The target was a toxin from Pseudomonadota.

Target sequence: MKRIRLTPRALQDLDDIADYSLVAWGERQTAQYLADFEKRFQWLAENALLGRSRDEVAPGYRSIRQGSHLIFYVTEGETVVVIGVPHMSRDIEAYFSE

Starting antibody Fv, numbered sequentially along each chain: VH: QVQLVQSGAEVKKPGSSVKVSCKASGYTFTGYAMNWVRQAPGQGLEWMGRIDPKNGKTDYNGKFKGRVTITADKSTSTAYMELSSLRSEDTAVYYCAREEKPPPAIAYWGQGTLVTVSS VL: DIVMTQTPLSLPVTPGEPASISCRSSKSLVDEDVFTSLYWYLQKPGQSPQLLIYQVFLQFSGVPDRFSGSGSGTDFTLKISRVEAEDVGVYYCAQLFQDPITFGGGTKVEIK

This is the structural model for those sequences.
Amino acid sequence: MKRIRLTPRALQDLDDIADYSLVAWGERQTAQYLADFEKRFQWLAENALLGRSRDEVAPGYRSIRQGSHLIFYVTEGETVVVIGVPHMSRDIEAYFSE
Amino acid sequence: QVQLVQSGAEVKKPGSSVKVSCKASGYTFTGYAMNWVRQAPGQGLEWMGRIDPKNGKTDYNGKFKGRVTITADKSTSTAYMELSSLRSEDTAVYYCAREEKPPPAIAYWGQGTLVTVSS
Amino acid sequence: DIVMTQTPLSLPVTPGEPASISCRSSKSLVDEDVFTSLYWYLQKPGQSPQLLIYQVFLQFSGVPDRFSGSGSGTDFTLKISRVEAEDVGVYYCAQLFQDPITFGGGTKVEIK
């Protein structure tokens, strides 16, 4: 089972999701949505190879969907590094150019 | 608090129609799709269709061959399901259920409306 | 239409013991973004269905941790680690992957 590490960008994305979601859906749905990300990160610890390949973005990148977002990650040894959590409607190339 | 309150039980003859109402409260009615699901006595669950109350768009289970019509009234926050050309096989409990997003899930259900079709 | 097949149809249980329910879909429920539209419901006697698990393994709000889901592709399992008397009822799996939404035939869980 691999460890999970979030980059500063991934942490900021989750903060932004929490802020937006609280305004848009209220407290209950926001808490559920954030708890779902935590469960999905636990899933990645054992299932990192099952993510969709994203080598077009960068070598070794993979993604999985959670809710309305994509979780982008890479595996480094015994650690899964979560790189970012953009909304699935977002231009992925633009997101990674920032 | 999300609530879905349905109209009362009905007894109908074959060949007639029934219209079941589902009054929503505790949320913004136009923000969530409303599904209809039925359950014949002692049987499982069968999806009939859904409506997006914002724009009136519907999607139906083709099994019903146009016998089902789903509508919504934004001014009263009420969804309706009408089933025409009733047969004895249509005897069932009919549920309305709100589709939650995100994540996509059918999470909140009305209390159910028993429709009995008998000659 | 996607056919959802549940086993067993009836599951008598002793309180405190584990229970397991299987669901198989006729088509993979996983999309290209590794999103799996498999759901579990409980219908307690005389009540409307209630959502237990969504996306294979995520507990809906208020659902006890003793309920867990697993599976992939076409084969899914709901487990109850320690059955309680309040867990009796009929369990349904469901797919929201494509219209028409379809449900499994149900598994009746009852105390023996």

All the structures and outcomes below were computed with a structural model, so they are plausible but have not been checked by experiment.

## Variant 1: light-chain 34

Light-chain Val34Ser was predicted to be harmless, and the starting design remained the running best. In CDR-L1, valine had packed against target Trp43, Gly51 and Ile64, with a backbone hydrogen bond to Arg40. Serine kept only the Ile64 contact but hydrogen-bonded to the backbone of target Leu50, while light-chain Phe57 gained packing against target Arg40. These gains may have offset the smaller hydrophobic surface.

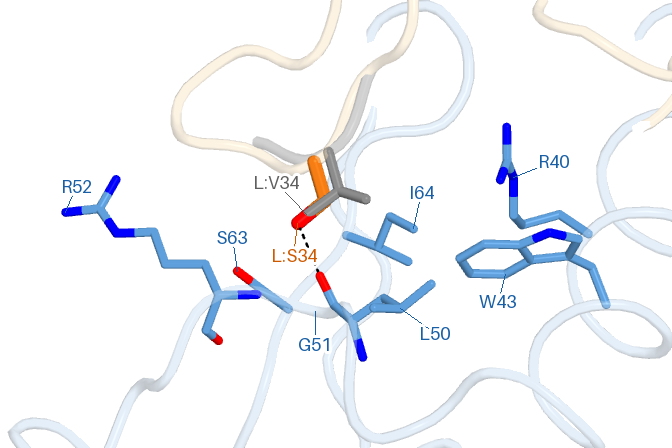
Light-chain Val34Ser, with the old side chain gray, the new one orange and target residues, including Trp43, Leu50 and Ile64, blue. Each close-up shows one of several predicted models, with close polar atoms joined by dashes; some don't hold up in repeat predictions, and the text doesn't count them.

## Variant 2: heavy-chain 100

With heavy-chain Glu100Leu, computed binding went down. This CDR-H3 glutamate had only grazed target Gln29, yet the variant could not be placed reliably on the toxin. So light a contact did not explain the loss, although leucine did remove a negative charge near target Arg28.

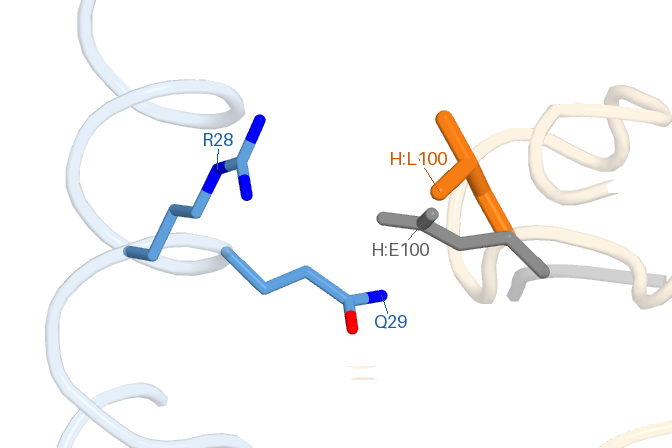
Heavy-chain Glu100Leu with target Arg28 and Gln29.

## Variant 3: light-chain 54, 60 and 61

Light-chain Tyr54Leu/Phe60Ile/Ser61Arg was far less likely to bind, by the model, which found no convincing complex. The framework residue Tyr54 had both packed against and hydrogen-bonded to target Gln32 and Asp36. In CDR-L2, Phe60 had brushed target Gln32, and Ser61 had made a backbone hydrogen bond to it. Leucine lacks tyrosine's hydroxyl and flat ring, making position 54 a reasonable suspect, but the three effects could not be separated.

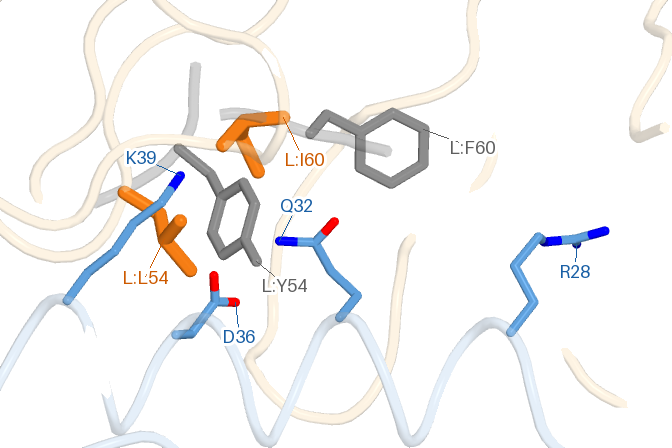
Light-chain Tyr54Leu/Phe60Ile with target Arg28, Gln32, Asp36 and Lys39.

## Variant 4: light-chain 33

Light-chain Asp33Glu was predicted to weaken binding severely, and left no dependable pose. The CDR-L1 aspartate had formed salt bridges with target Arg52 and Arg54, packed against Arg65 and Leu70, and hydrogen-bonded backbone to backbone with Arg65. Glutamate carries the same charge one methylene farther out. The site therefore seemed to require exact reach: a longer side chain may have been unable to meet the arginines without displacing the loop.

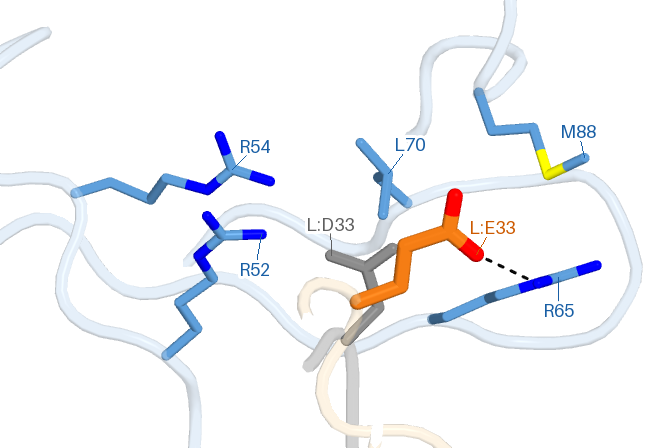
Light-chain Asp33Glu with target Arg52, Arg54, Arg65 and Leu70.

## Variant 5: light-chain 35, 54 and 57

Light-chain Phe35Trp/Tyr54Phe/Phe57Val was far inferior by the score, and its placement was uncertain. Phe35 had rested against target Arg65, and Phe57 against target Lys39 and Trp43. The variant enlarged the first ring, replaced the second with a small branched group, and removed the Tyr54 hydroxyl from beside target Gln32 and Asp36. Crowding, lost packing or lost hydrogen bonds could each have contributed.

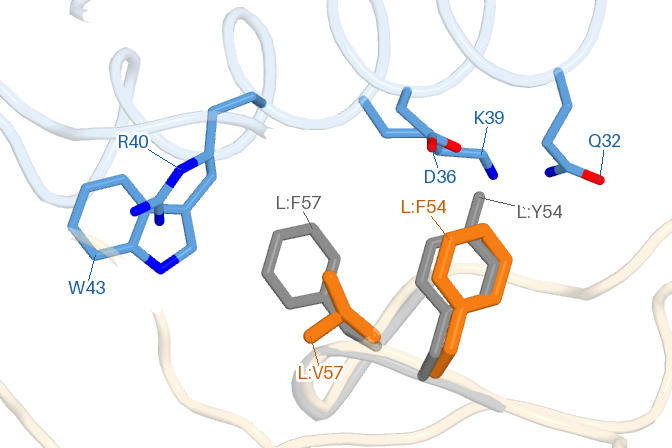
Light-chain Tyr54Phe/Phe57Val, laid onto the earlier design's pose, with target Gln32, Asp36, Lys39 and Trp43.

## Variant 6: light-chain 61

Light-chain Ser61Tyr was predicted to be helpful and became the running best. Tyrosine kept the backbone hydrogen bond to target Gln32 and added packing against Arg28. An aromatic ring suits arginine, whose flat, charged tip and aliphatic stem can both lie against it. Light-chain Phe57 also gained packing against target Arg40. The new contacts apparently outweighed the loss of hydrogen bonds from the light-chain Val34 backbone to target Arg40 and from light-chain Gln55 to target Gln66.

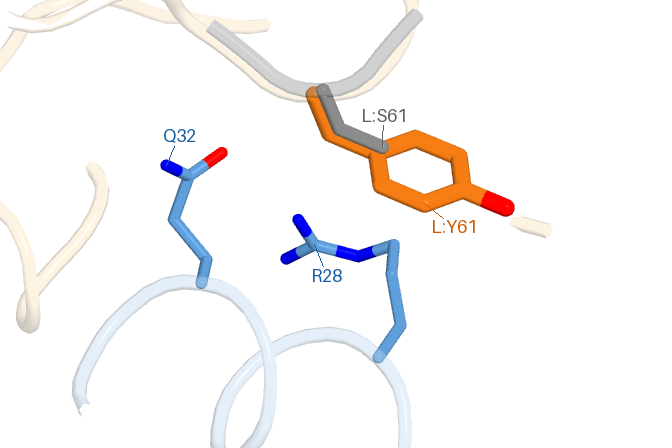
Light-chain Ser61Tyr with target Arg28 and Gln32.

## Variant 7: light-chain 58

Computed binding fell steeply with light-chain Leu58Glu, and no credible pose remained. This CDR-L2 leucine had packed against target Asp36 and Lys39. Glutamate might in principle pair with the lysine, but it also brought a negative charge toward the aspartate and gave up hydrophobic surface. Charged target residues can offer useful packing along their carbon atoms, and that was probably what leucine had used.

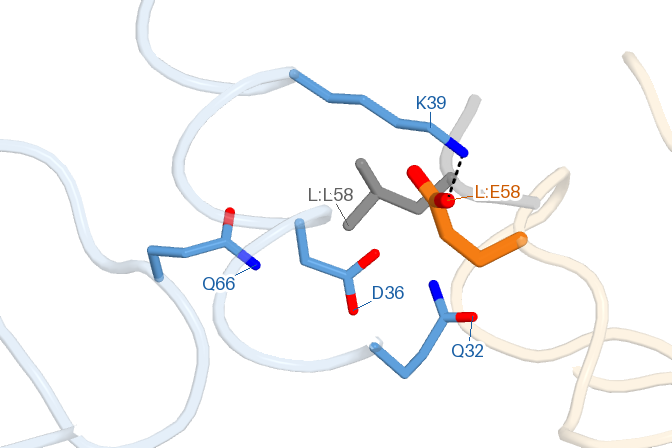
Light-chain Leu58Glu with target Asp36, Lys39 and Gln66.

## Variant 8: heavy-chain 101, light-chain 35 and 61

Heavy-chain Lys101Tyr with light-chain Phe35Leu/Tyr61Ser was predicted to be very harmful, and the model could not settle on a complex. Lys101 had made only glancing contact with target Trp25 and Gln29. The light-chain substitutions removed the rings that had packed against target Arg65 and Arg28. Returning to Ser61 undid the earlier gain, but the starting design had bound with that serine in the model, so the other substitutions probably played a part.

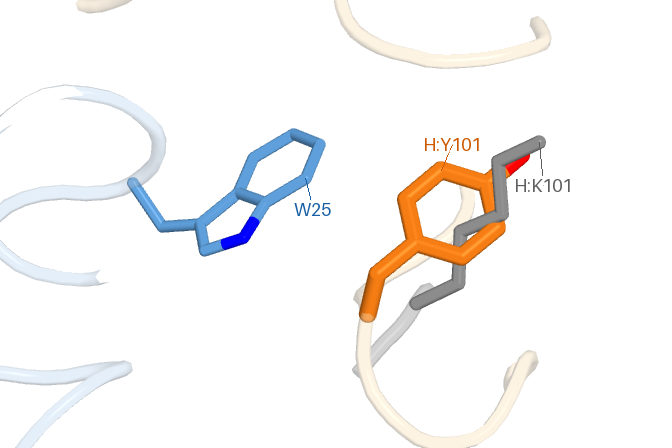
Heavy-chain Lys101Tyr with target Trp25.

## Variant 9: heavy-chain 101 and 105, light-chain 35

Heavy-chain Lys101Tyr/Ala105Leu with light-chain Phe35Gln was superior by the score and took over as the running best. Tyr101 only brushed target Gln29 and Ser68, and position 105 had no persistent contact before or after. Gln35 exchanged packing on target Arg65 for light contacts with Arg40, Arg65, Gln66 and Gly67, polar surroundings that could suit an amide.

Hydrogen bonds returned between heavy-chain Tyr32 and target Gln29, and between the light-chain Val34 backbone and target Arg40. However, light-chain Asp33 lost its contacts with target Arg54 and Leu70, and light-chain Phe57 its packing on target Arg40. No single substitution could take the credit, though Tyr101 was evidently tolerated here.

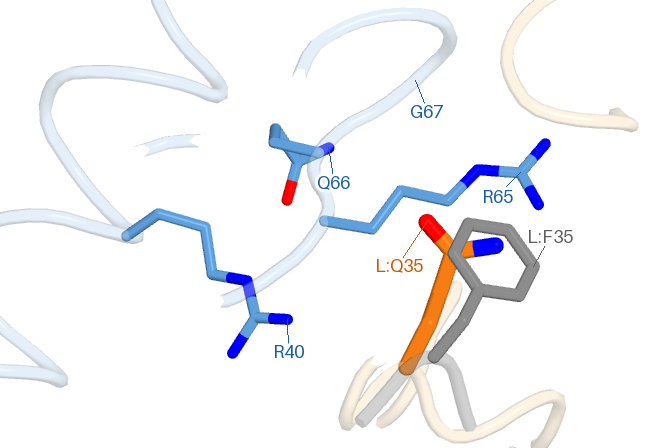
Light-chain Phe35Gln with target Arg40, Arg65, Gln66 and Gly67.

## Variant 10: heavy-chain 104

Heavy-chain Pro104Ile was predicted to strengthen binding and was carried forward. Neither residue touched the target consistently. Nearby, heavy-chain Pro102 gained a backbone hydrogen bond to target Gln29, while heavy-chain Tyr32 and Tyr108 lost their hydrogen bonds to target Gln29 and Arg28, respectively. Proline restricts the backbone, so replacing it may have let CDR-H3 settle differently.

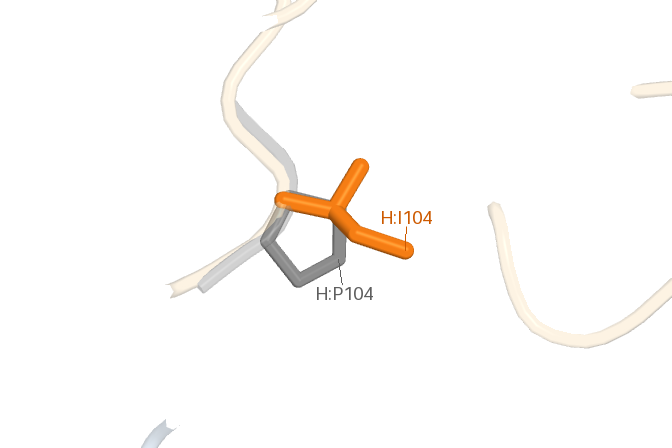
Heavy-chain Pro104Ile, with no target residue close enough to be drawn.

## Variant 11: heavy-chain 31

Heavy-chain Gly31Asp left computed binding essentially unchanged and was not adopted. This CDR-H1 position made no lasting contact with the toxin as either glycine or aspartate, so the added charge presumably had no partner within reach.

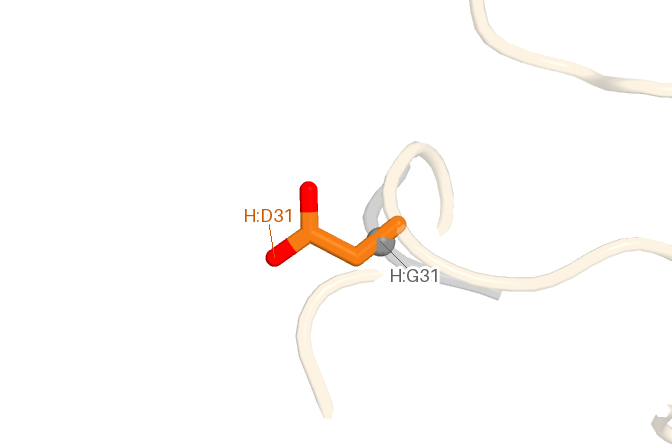
Heavy-chain Gly31Asp, with no target residue near enough to show.

## Variant 12: heavy-chain 100, 102 and 105

The model judged heavy-chain Glu100Gln/Pro102Ala/Leu105Glu much less likely to bind. In the running best, Glu100 now formed a salt bridge with target Arg28 and packed against Gln29, whereas neutral glutamine only skimmed Gln29. Pro102 had packed against target Trp25, Tyr33, Gly67 and Ser68 and made its backbone hydrogen bond to Gln29; alanine kept just a faint contact with Ser68.

Position 105 lost its slight contacts with target Arg28 and Gln32, and heavy-chain Pro103 came away from target Tyr33. Heavy-chain Arg98 no longer sat near the like charge of target Arg28, but any relief was apparently outweighed by these combined losses.

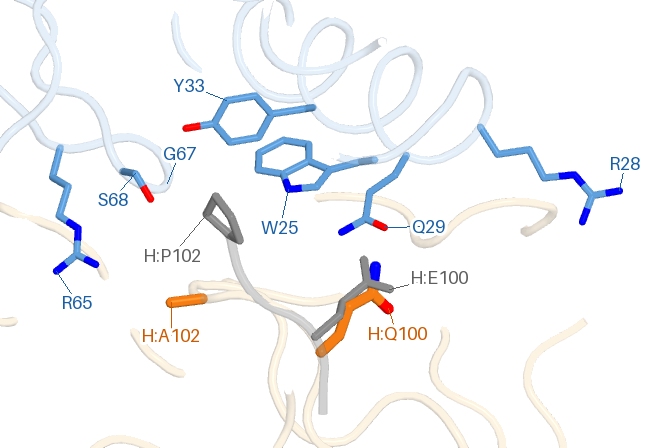
Heavy-chain Glu100Gln/Pro102Ala with target Trp25, Arg28, Gln29, Tyr33 and Ser68.

## Variant 13: heavy-chain 31, 32 and 108

Computed binding went up with heavy-chain Gly31Asp/Tyr32His/Tyr108Trp, which became the running best. Asp31 again had no stable contact, and His32 lost tyrosine's slight touch on target Gln29. Trp108 packed against target Arg28, which Tyr108 had only grazed, and the potentially repulsive approach of heavy-chain Arg98 to that arginine disappeared. Since Asp31 alone had been neutral, the larger ring at 108 was an attractive explanation, but it was not tested separately.

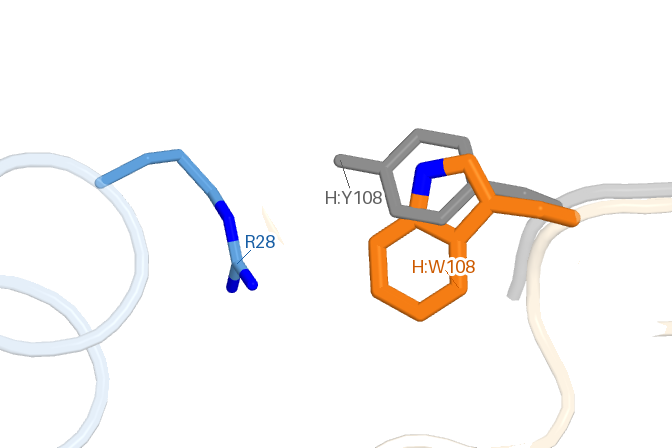
Heavy-chain Tyr108Trp with target Arg28.

## Variant 14: light-chain 60

Light-chain Phe60Tyr was predicted to weaken binding greatly. Both rings made only marginal contact with target Arg28 and Gln32, and the differences appeared in the heavy chain instead. There, Glu100 lost its packing and Pro102 its backbone hydrogen bond, both with target Gln29, and Pro103 left target Tyr33. Only heavy-chain Tyr101 gained, with a backbone hydrogen bond to target Gln29. The added hydroxyl may have disturbed the seating of CDR-H3.

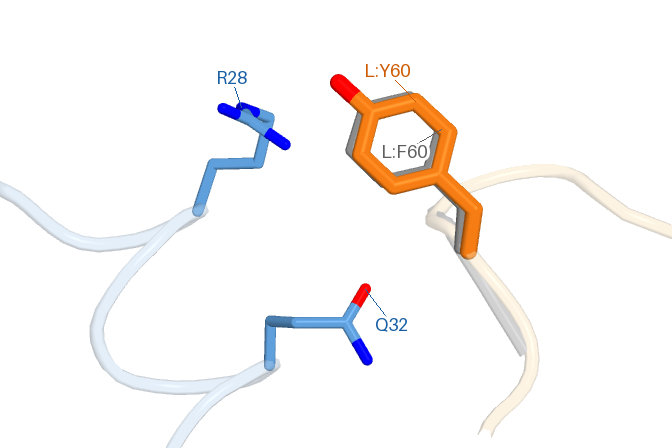
Light-chain Phe60Tyr with target Arg28 and Gln32.

## Variant 15: heavy-chain 100 and 108, light-chain 32

Heavy-chain Glu100Gln/Trp108Tyr with light-chain Glu32Asp was inferior by the score. Gln100 still packed against target Gln29 but lost the salt bridge to Arg28, and Tyr108 scarcely reached that arginine. Light-chain Asp32 brushed target Arg52 as glutamate had, while light-chain Val34 lost packing against target Trp43 and Leu50. The looser hold on Arg28 was a plausible cause, although the CDR-L1 change may also have mattered.

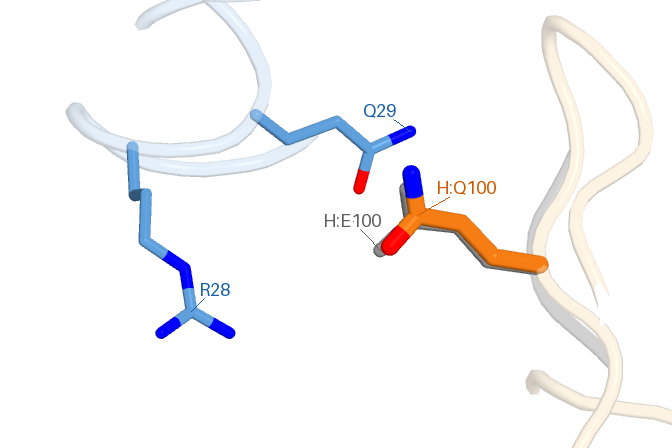
Heavy-chain Glu100Gln with target Arg28 and Gln29.

## Variant 16: heavy-chain 103, light-chain 31 and 54

Heavy-chain Pro103Lys with light-chain Asp31Phe/Tyr54Arg was predicted to be highly harmful, leaving no trustworthy pose. Pro103 had packed against target Tyr33, Asp31 had formed a salt bridge with target Arg65, and Tyr54 had engaged target Gln32 and Asp36. Besides replacing all these side chains, the variant made the antibody more positive opposite an arginine-rich surface, which may have compounded the damage.

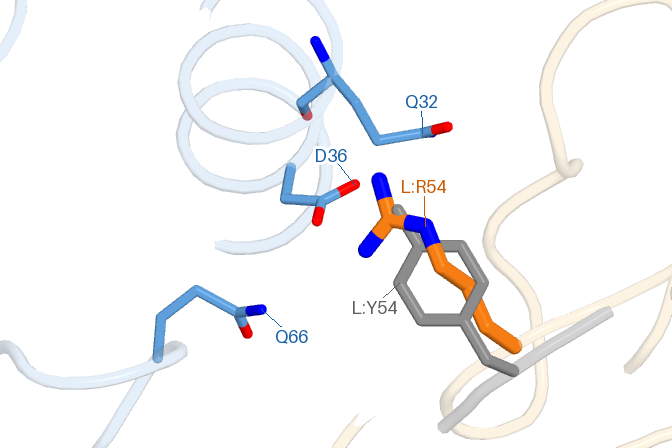
Light-chain Tyr54Arg, laid onto the earlier design's pose, with target Gln32, Asp36 and Gln66.

## Variant 17: light-chain 58

Light-chain Leu58Asn made binding far less likely, by the model, and the variant could not be positioned with confidence. Asparagine is uncharged and roughly leucine's shape, so charge repulsion could not explain both this result and that of Leu58Glu. The shared problem was more probably the loss of nonpolar packing against target Asp36 and Lys39.

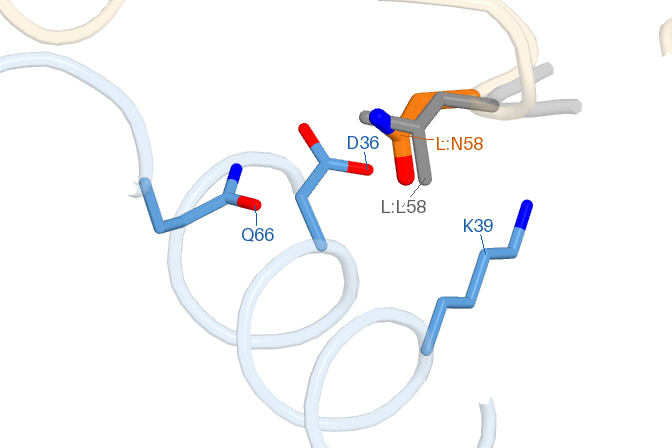
Light-chain Leu58Asn with target Asp36, Lys39 and Gln66.

## Variant 18: light-chain 32

With light-chain Glu32Gln, computed binding dropped sharply. Both side chains made only a fleeting contact with target Arg52, so the contacts did not explain the drop. Glutamine keeps the size but removes the charge, suggesting that longer-range attraction to the target's arginines mattered.

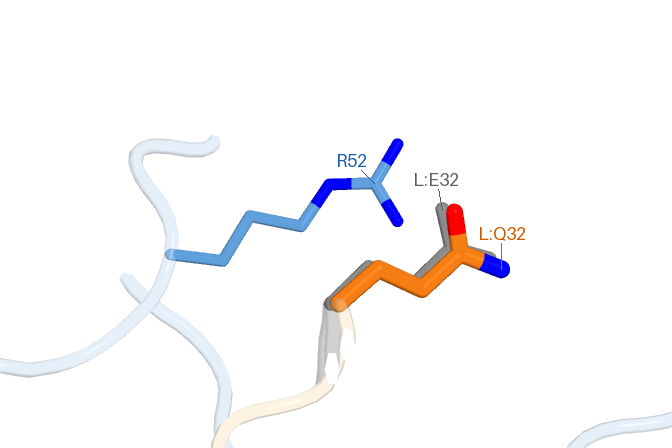
Light-chain Glu32Gln with target Arg52.

## The overall best design

Variant 13 was the overall best, far superior to the start by the score and with a confidently predicted interface. It carried heavy-chain Gly31Asp/Tyr32His/Lys101Tyr/Pro104Ile/Ala105Leu/Tyr108Trp and light-chain Phe35Gln/Ser61Tyr.

Final sequences: VH: QVQLVQSGAEVKKPGSSVKVSCKASGYTFTDHAMNWVRQAPGQGLEWMGRIDPKNGKTDYNGKFKGRVTITADKSTSTAYMELSSLRSEDTAVYYCAREEYPPILIAWWGQGTLVTVSS VL: DIVMTQTPLSLPVTPGEPASISCRSSKSLVDEDVQTSLYWYLQKPGQSPQLLIYQVFLQFYGVPDRFSGSGSGTDFTLKISRVEAEDVGVYYCAQLFQDPITFGGGTKVEIK

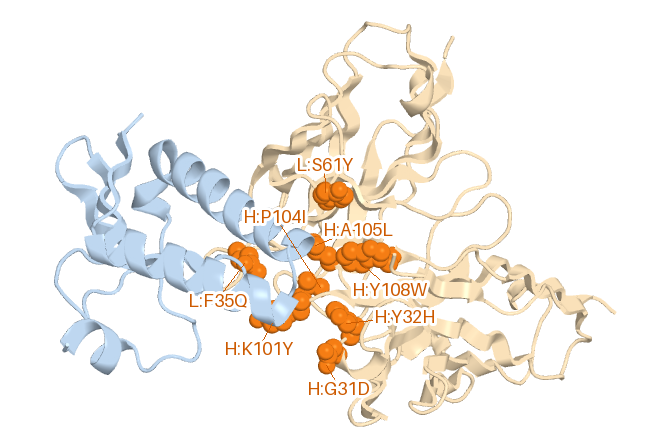
The whole final complex, with the target pale blue, the antibody pale orange and side chains that differ from the start as orange spheres.

The predictions favored acidic side chains facing the target's arginines. Light-chain Asp33 paired with target Arg52 and Arg54, light-chain Asp31 with target Arg65, and heavy-chain Glu100 with target Arg28, while light-chain Glu32 seemed to help from a distance. Target Arg28 also suited aromatic partners, supplied by light-chain Tyr61 and heavy-chain Trp108.

Elsewhere, the model favored close packing supported by hydrogen bonds. Light-chain Tyr54, Phe57 and nonpolar Leu58 covered target Gln32, Asp36, Lys39 and Trp43, and heavy-chain Pro102 and Pro103 lay against the patch around target Trp25 and Tyr33. The evidence for Tyr54, Phe57 and these prolines came only from their contacts and from combined substitutions. Light-chain Gln35 and Gln55 offered amides to the target's Gly67 backbone and Gln66, and light-chain position 34 accepted either valine or serine.

The changes the predictions most clearly argued against were lengthening light-chain Asp33, neutralizing light-chain Glu32 or heavy-chain Glu100, making light-chain Leu58 polar, and adding a hydroxyl to light-chain Phe60.